User: The target is a rubrerythrin diiron-binding domain-containing protein from Desulfobacterales.

Target sequence: MFTLADIRFIAIQIERNGEAVYLKASQRAADPQVAGLLEHMAEQENAHARWFAQLDVGRPFTPKDRQIHDLGRDLLKSMMAQQTFSLDENRLSAATELKEVLNQSLELEEDTILFYEMLYSFLDHSETMLQLERIINEERSHIDQLNEMNKMLNSADRDTSI

Starting minibinder: SKRELERRIRELEEAIRQADSPNAPSVIVAALLLIGAALDAATEPEDARAANRIYLKLMRAVYGGRDTSEIHRDLLRLGKKIARQ

A model of the two together, with the target as the first chain:
Amino acid sequence: MFTLADIRFIAIQIERNGEAVYLKASQRAADPQVAGLLEHMAEQENAHARWFAQLDVGRPFTPKDRQIHDLGRDLLKSMMAQQTFSLDENRLSAATELKEVLNQSLELEEDTILFYEMLYSFLDHSETMLQLERIINEERSHIDQLNEMNKMLNSADRDTSI
Amino acid sequence: SKRELERRIRELEEAIRQADSPNAPSVIVAALLLIGAALDAATEPEDARAANRIYLKLMRAVYGGRDTSEIHRDLLRLGKKIARQ
């Protein structure tokens, strides 16, 4: 049966992937301000992973509508098998431009926010909901930071040809 | 897989017409089945990602008690796009 423990495991995987991506991107960034921002974002992803790891998920989720639950679970498992919530590690490894990594990270952050908002809909404990809201808001701020980094890279690039 | 996709499109359209609410269980089941068929038939990464995002929005709306009408419209549009490939 698909449970809050399964969702917790997925969330930890998302945060660990995000941490690794931002650390690697920091090492590629020539601008110290960009590198510093990426390193800080990686630290936040690490803190999120630790919070999810300590989350008490208790008993299995008891569905109100079993058919919807079972179909939803099977689809989520299929999506996880396709690695929908992680960056394409082969594409990231082959990337020659930091800008490509930042754009891929924007997509990951958007999908992560949707996934955490879905998790929020399962919760009924107010302290856990407040902490998840804080994590969601930090992921939203990552989108703002990634967009700001793209602006910084465009300003620093003397060759703006295309 | 394209044949299955086309069948699921028709089933969702019919479920919407027959149900009293876009959130009726019969409509949600038809939508989930269509998402699965779309994921199976999609050949472009962006179409698979769009299907995944529609799944997340649908489940958030279902568990959050929110209206699903727009989600069904987006899903039908995506399904029909994939079916034309």

Expert: All structures and changes in binding discussed here are computed predictions, not measurements.

User: The starting design is the reference. In binder helix 3, R53 forms salt bridges with the target's E110 and D111 and rests against its L114. Rate R53Y as a modification to binding.

Expert: Harmful, by the prediction. Y53 still meets L114, but the salt bridges disappear, as do the contacts of binder N52 with target T84 and binder K57 with target L114. An uncharged ring is probably a poor replacement for a positive charge beside this acidic patch.

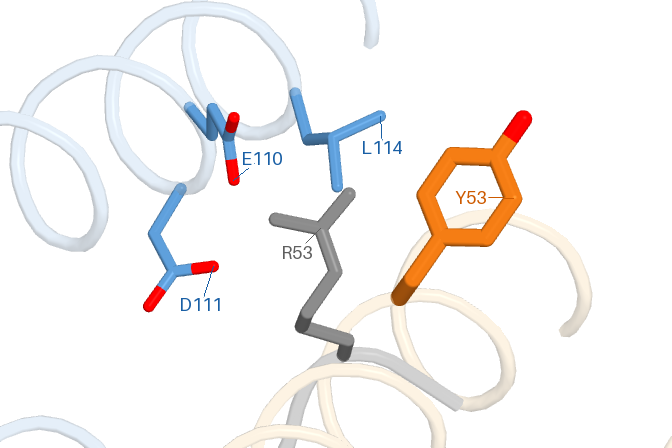
R53Y near the target's E110, D111 and L114, with the old side chain gray, the new one orange and target residues blue. Dashes in these pictures mark polar contacts in a single prediction; the text goes by what most predictions agree on, which may be fewer bonds.

User: L33, in binder helix 2, only grazes the target's L71. Rate L33Q: helps, hurts or neutral?

Expert: Neutral, in the model. Q33 has no consistent contact with the target, and the leucine presumably contributed too little to be missed. The reference stays as it is.

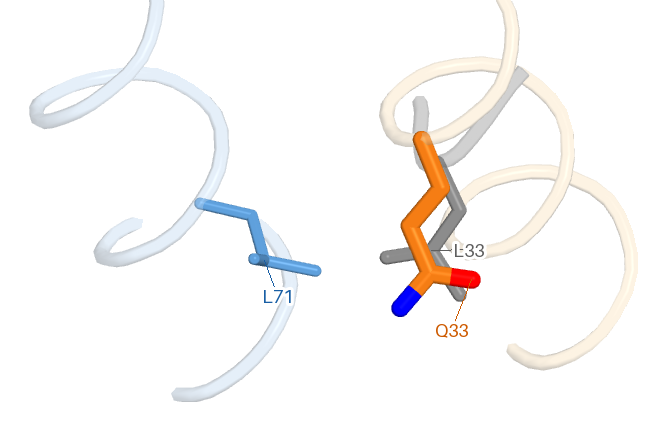
L33Q beside the target's L71.

User: R60, in binder helix 3, lies against the target's E117 and M118 and forms a salt bridge with E117. Would you expect R60Y to destabilise the complex?

Expert: No, predicted stability stays about the same. Y60 covers both residues without the salt bridge, which suggests that the charge is dispensable here. With no clear gain, the reference keeps R60.

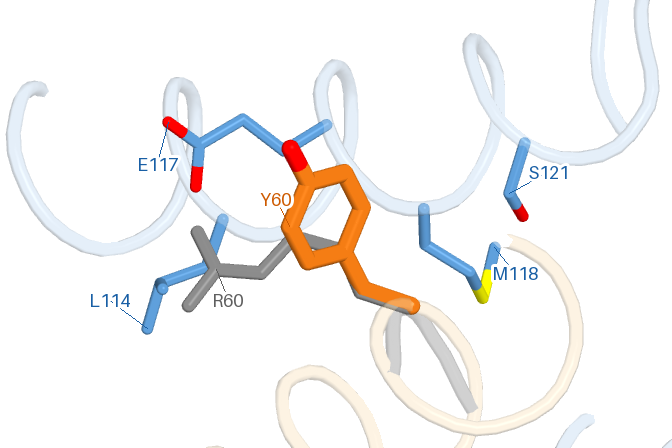
R60Y with the target's L114, E117, M118 and S121.

User: Rate R60L, replacing that same arginine at E117 and M118, as a modification to binding.

Expert: Harmful, the modelling suggests. L60 still touches both, but binder R49 loses its salt bridge to target D111, and binder Y63 loses contact with target F61. The missing bridge to E117 cannot be the whole explanation, since tyrosine lacks it too. A longer side chain with a polar tip may suit this partly charged surface better.

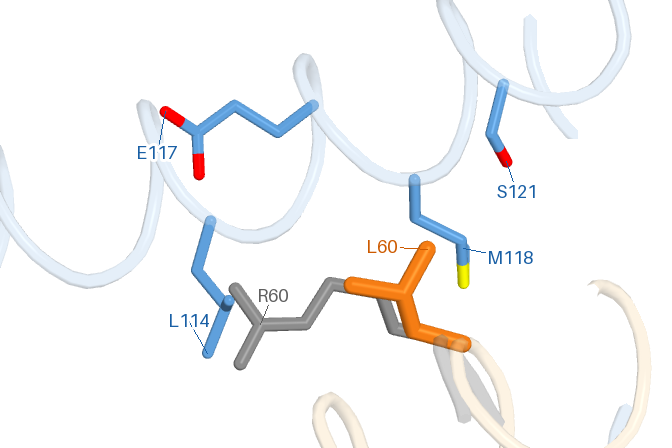
R60L with the target's L114, E117, M118 and S121.

User: L56, in binder helix 3, nestles among the target's F85, L114, F115 and M118. Does L56K help, hurt or make no difference?

Expert: It hurts predicted binding badly. The model cannot place this candidate reliably on the target, so there are no new contacts to describe. The likely cause is the cost of burying a charge in a hydrophobic pocket.

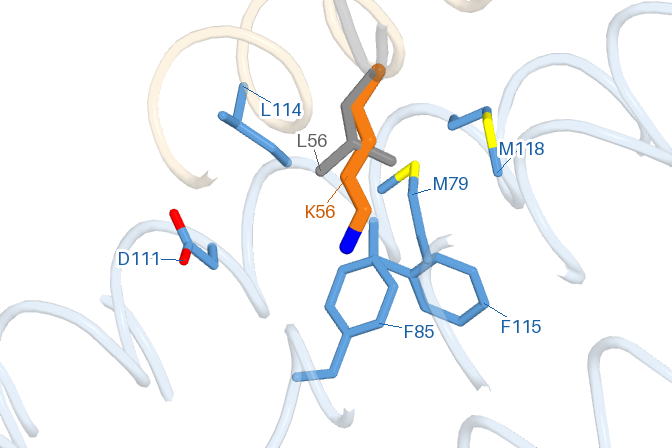
L56K overlaid on the reference pose, with the target's M79, F85, D111, L114, F115 and M118.

User: P25, in binder helix 2, just brushes the target's D65 and I68. Would you expect P25I to destabilise the complex?

Expert: No, its computed stability is much the same. I25 makes fuller contact with both residues, while binder R53 loses its salt bridge to target E110. Extra contact at this margin seems to be worth little, or is offset by that loss. P25 stays.

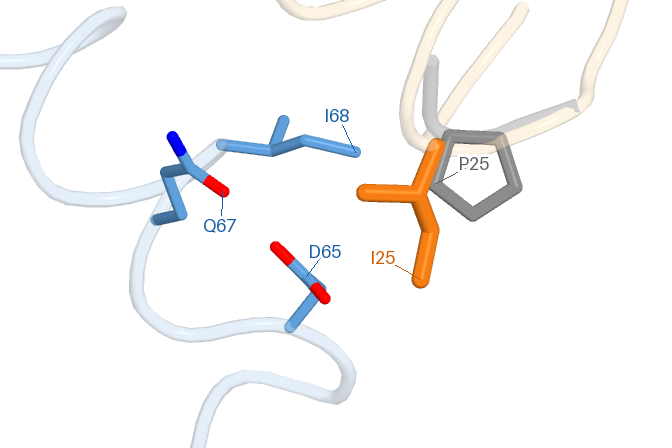
P25I with the target's D65, Q67 and I68.

User: Back to binder L56, among the target's F85, L114, F115 and M118. How does L56E rate as a modification?

Expert: Very harmful, according to the prediction. Again no trustworthy bound arrangement emerges. Both signs of charge fare badly, which points to a pocket that needs a nonpolar occupant.

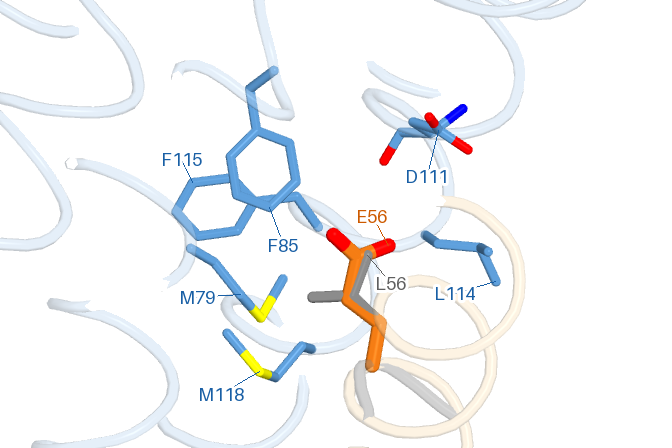
L56E overlaid on the reference pose, with the target's M79, F85, D111, L114, F115 and M118.

User: Binder R53 pairs with the target's E110 and D111 and touches L114. Rate R53N: helps, hurts or neutral?

Expert: It is predicted to hurt a great deal, and the candidate's position on the target becomes uncertain. Asparagine is short and uncharged, so it probably gives up both the salt bridges and the contact with L114 that tyrosine retains.

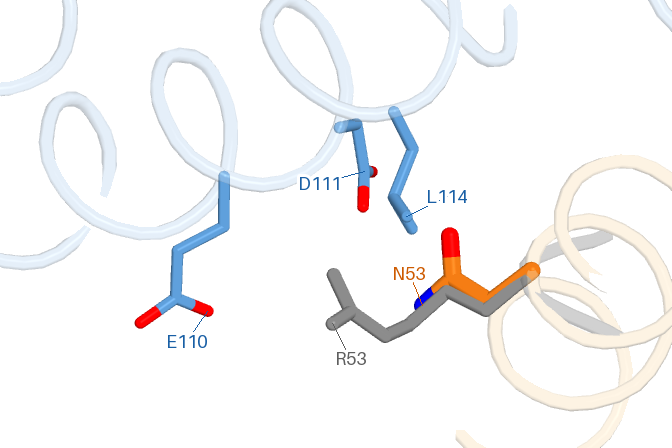
R53N overlaid on the reference pose, with the target's E110, D111 and L114.

User: L32, in binder helix 2, sits against the target's I68, L71 and L75. Would you expect L32N to destabilise the complex?

Expert: Yes, the modelled complex is less stable. N32 still meets L71 and L75 but no longer reaches I68, and binder V29 loses its contact with target L71. A small polar amide is probably a poor match for this greasy helix face.

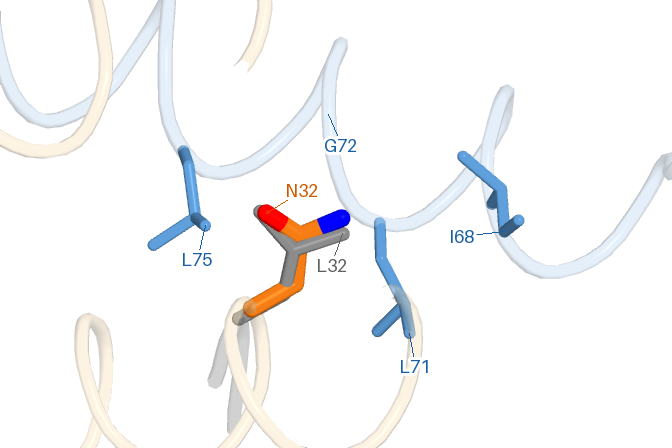
L32N with the target's I68, L71, G72 and L75.

User: Y63, in binder helix 3, leans on the target's F61 and F122. Rate Y63W as a modification to binding.

Expert: Neutral, as far as the prediction goes. W63 keeps F122 and trades F61 for M118 and S121, while binder R53 loses its salt bridge to target E110. Either aromatic ring seems to serve, and the reference keeps Y63.

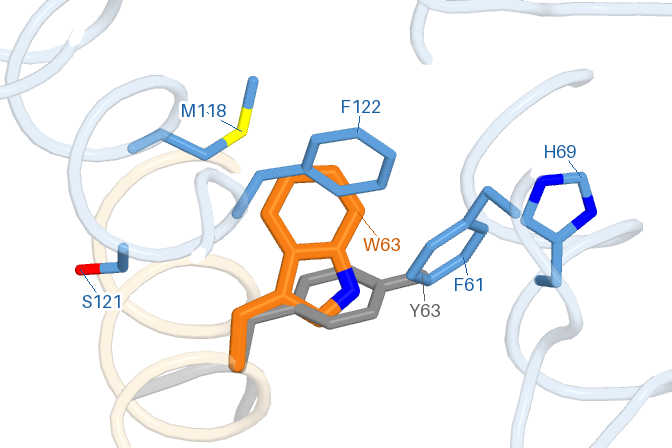
Y63W with the target's F61, H69, M118, S121 and F122.

User: N52, in binder helix 3, touches the target's M79 and T84 and hydrogen-bonds to T84. Rate N52Q: helps, hurts or neutral?

Expert: It helps predicted binding, and this candidate becomes the reference. Q52 keeps the same partners and the hydrogen bond, while binder R49 loses its contact with target E107 and its salt bridge to D111. The contacts do not explain the gain. Possibly the extra methylene lets the amide reach the T84 loop with less strain.

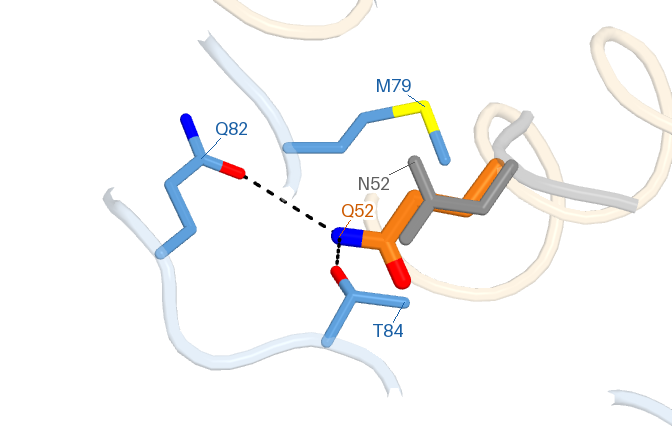
N52Q with the target's M79, Q82 and T84.

User: In the reference carrying N52Q, binder Y63 rests on the target's S121 and F122. Would you expect Y63E to destabilise the complex?

Expert: Yes, it is predicted to. E63 touches F61 as well as S121 and F122, and binder R49 regains its salt bridge to target D111, so lost contacts are not the explanation. More likely, a carboxylate suits these phenylalanines less well than the ring of tyrosine or tryptophan does.

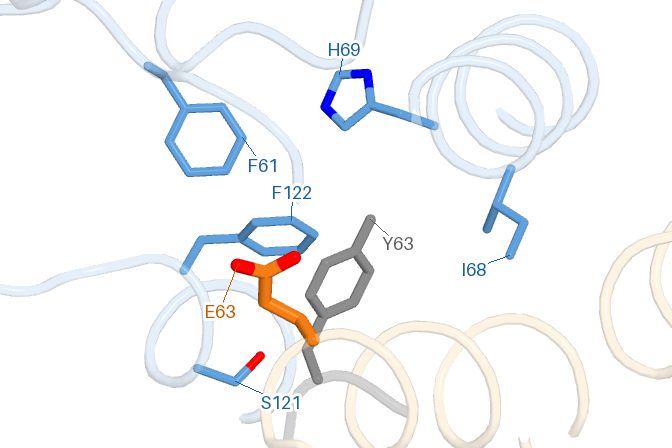
Y63E with the target's F61, I68, H69, S121 and F122.

User: In this reference, binder R53 has a salt bridge to the target's D111. Rate R53N as a modification now that Q52 is present.

Expert: Very harmful in the prediction, as before. This time N53 is modelled with a hydrogen bond to D111. Binder R49 regains contact with target E107, and binder Y63 loses target S121. A neutral hydrogen bond apparently cannot replace arginine's charge and reach.

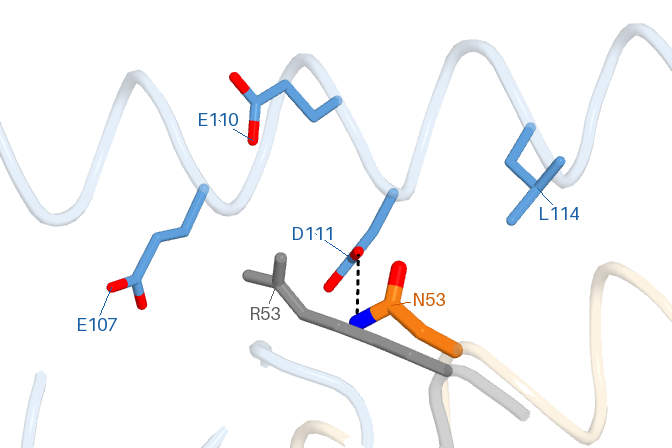
R53N with the target's E107, E110, D111 and L114.

User: Binder L32 still lies against the target's I68, L71 and L75. Does L32V help, hurt or make no difference?

Expert: It hurts predicted binding severely. V32 reaches only L71, and binder M59 loses contact with target G72. Being hydrophobic is apparently not enough: valine is probably too short to span the patch, and its branching near the backbone is less favorable in a helix.

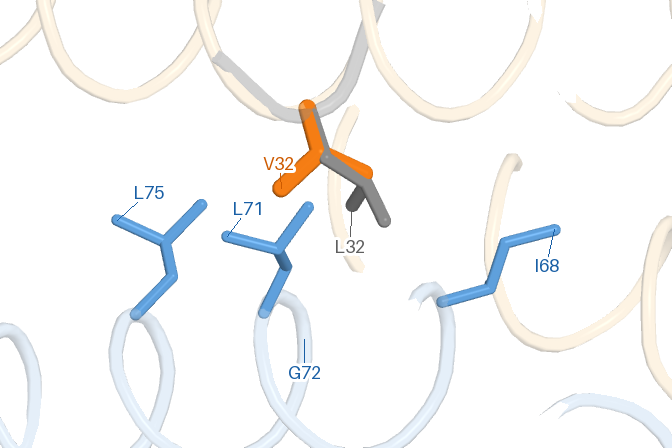
L32V with the target's I68, L71, G72 and L75.

User: Would you expect L32M, replacing the same leucine on I68, L71 and L75, to destabilise the complex?

Expert: Yes, computed stability falls, though less than with valine. M32 keeps I68 and L71 but misses L75. Methionine has the length, but its slender, flexible chain may fill the space less well than leucine's forked tip. L32 stays.

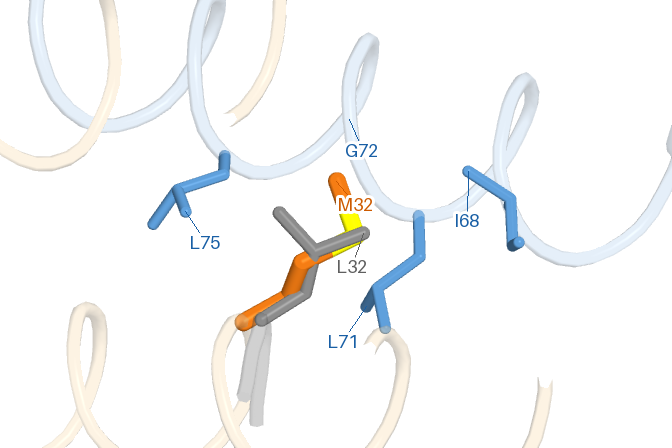
L32M with the target's I68, L71, G72 and L75.

User: Binder L56 occupies the pocket formed by the target's F85, L114, F115 and M118. Rate L56F as a modification to binding.

Expert: Beneficial, by the prediction, so this candidate becomes the reference. F56 meets the same residues. Binder L32 gains contact with target G72, and binder R49 gains contact with target E107 and a salt bridge to E110, while binder Q52 no longer sits as snugly against target T84. The larger ring probably fills the pocket better and favors its aromatic neighbors, with none of the burial cost of lysine or glutamate.

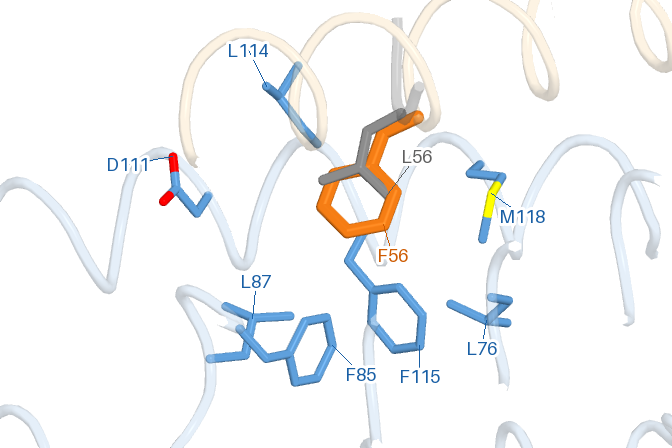
L56F with the target's L76, F85, L87, D111, L114, F115 and M118.

User: Which design comes out best overall?

Expert: The one carrying N52Q and L56F. It is predicted to bind far better than the starting design, and its interface is modelled with confidence.

Final sequence: SKRELERRIRELEEAIRQADSPNAPSVIVAALLLIGAALDAATEPEDARAAQRIYFKLMRAVYGGRDTSEIHRDLLRLGKKIARQ

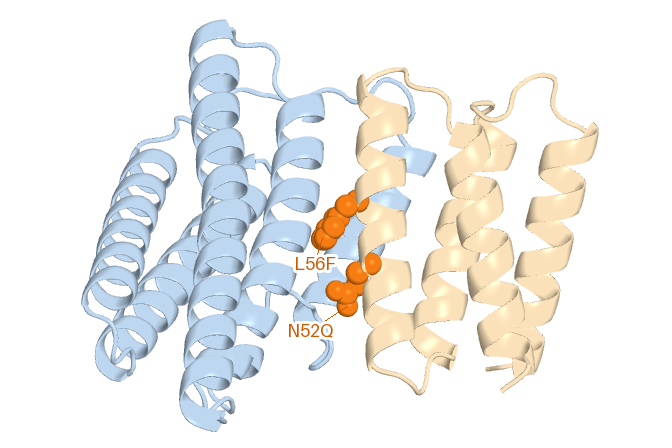
The whole final complex, with the target pale blue, the binder pale orange and the substituted side chains Q52 and F56 as orange spheres.

User: What does this target want from a binder?

Expert: The predictions favor a hydrophobic center with well-placed polar groups around it, presented mainly by binder helices 2 and 3. Position 56 needs a large nonpolar side chain for the target's F85, L114, F115 and M118, with phenylalanine ahead of leucine. Position 32 favors leucine against the target helix bearing I68 and G72. Position 63 favors an aromatic ring beside target F122.

Among the polar positions, 53 favors arginine facing target D111, and 52 favors glutamine over asparagine, hydrogen-bonding to the backbone of target T84. Binder R49 also pairs with the target's E110 and D111, and binder Y55 lies across the target's L75, L76 and M79 while hydrogen-bonding to the backbone of G72. Neither is substituted here, so their preferences are untested. Position 60 accepts arginine or tyrosine, and the substitutions at 25 and 33 make little difference.

The predictions argue against a charge of either sign at 56, loss of the arginine at 53, a shorter, polar or more flexible side chain at 32, leucine at 60 and glutamate at 63.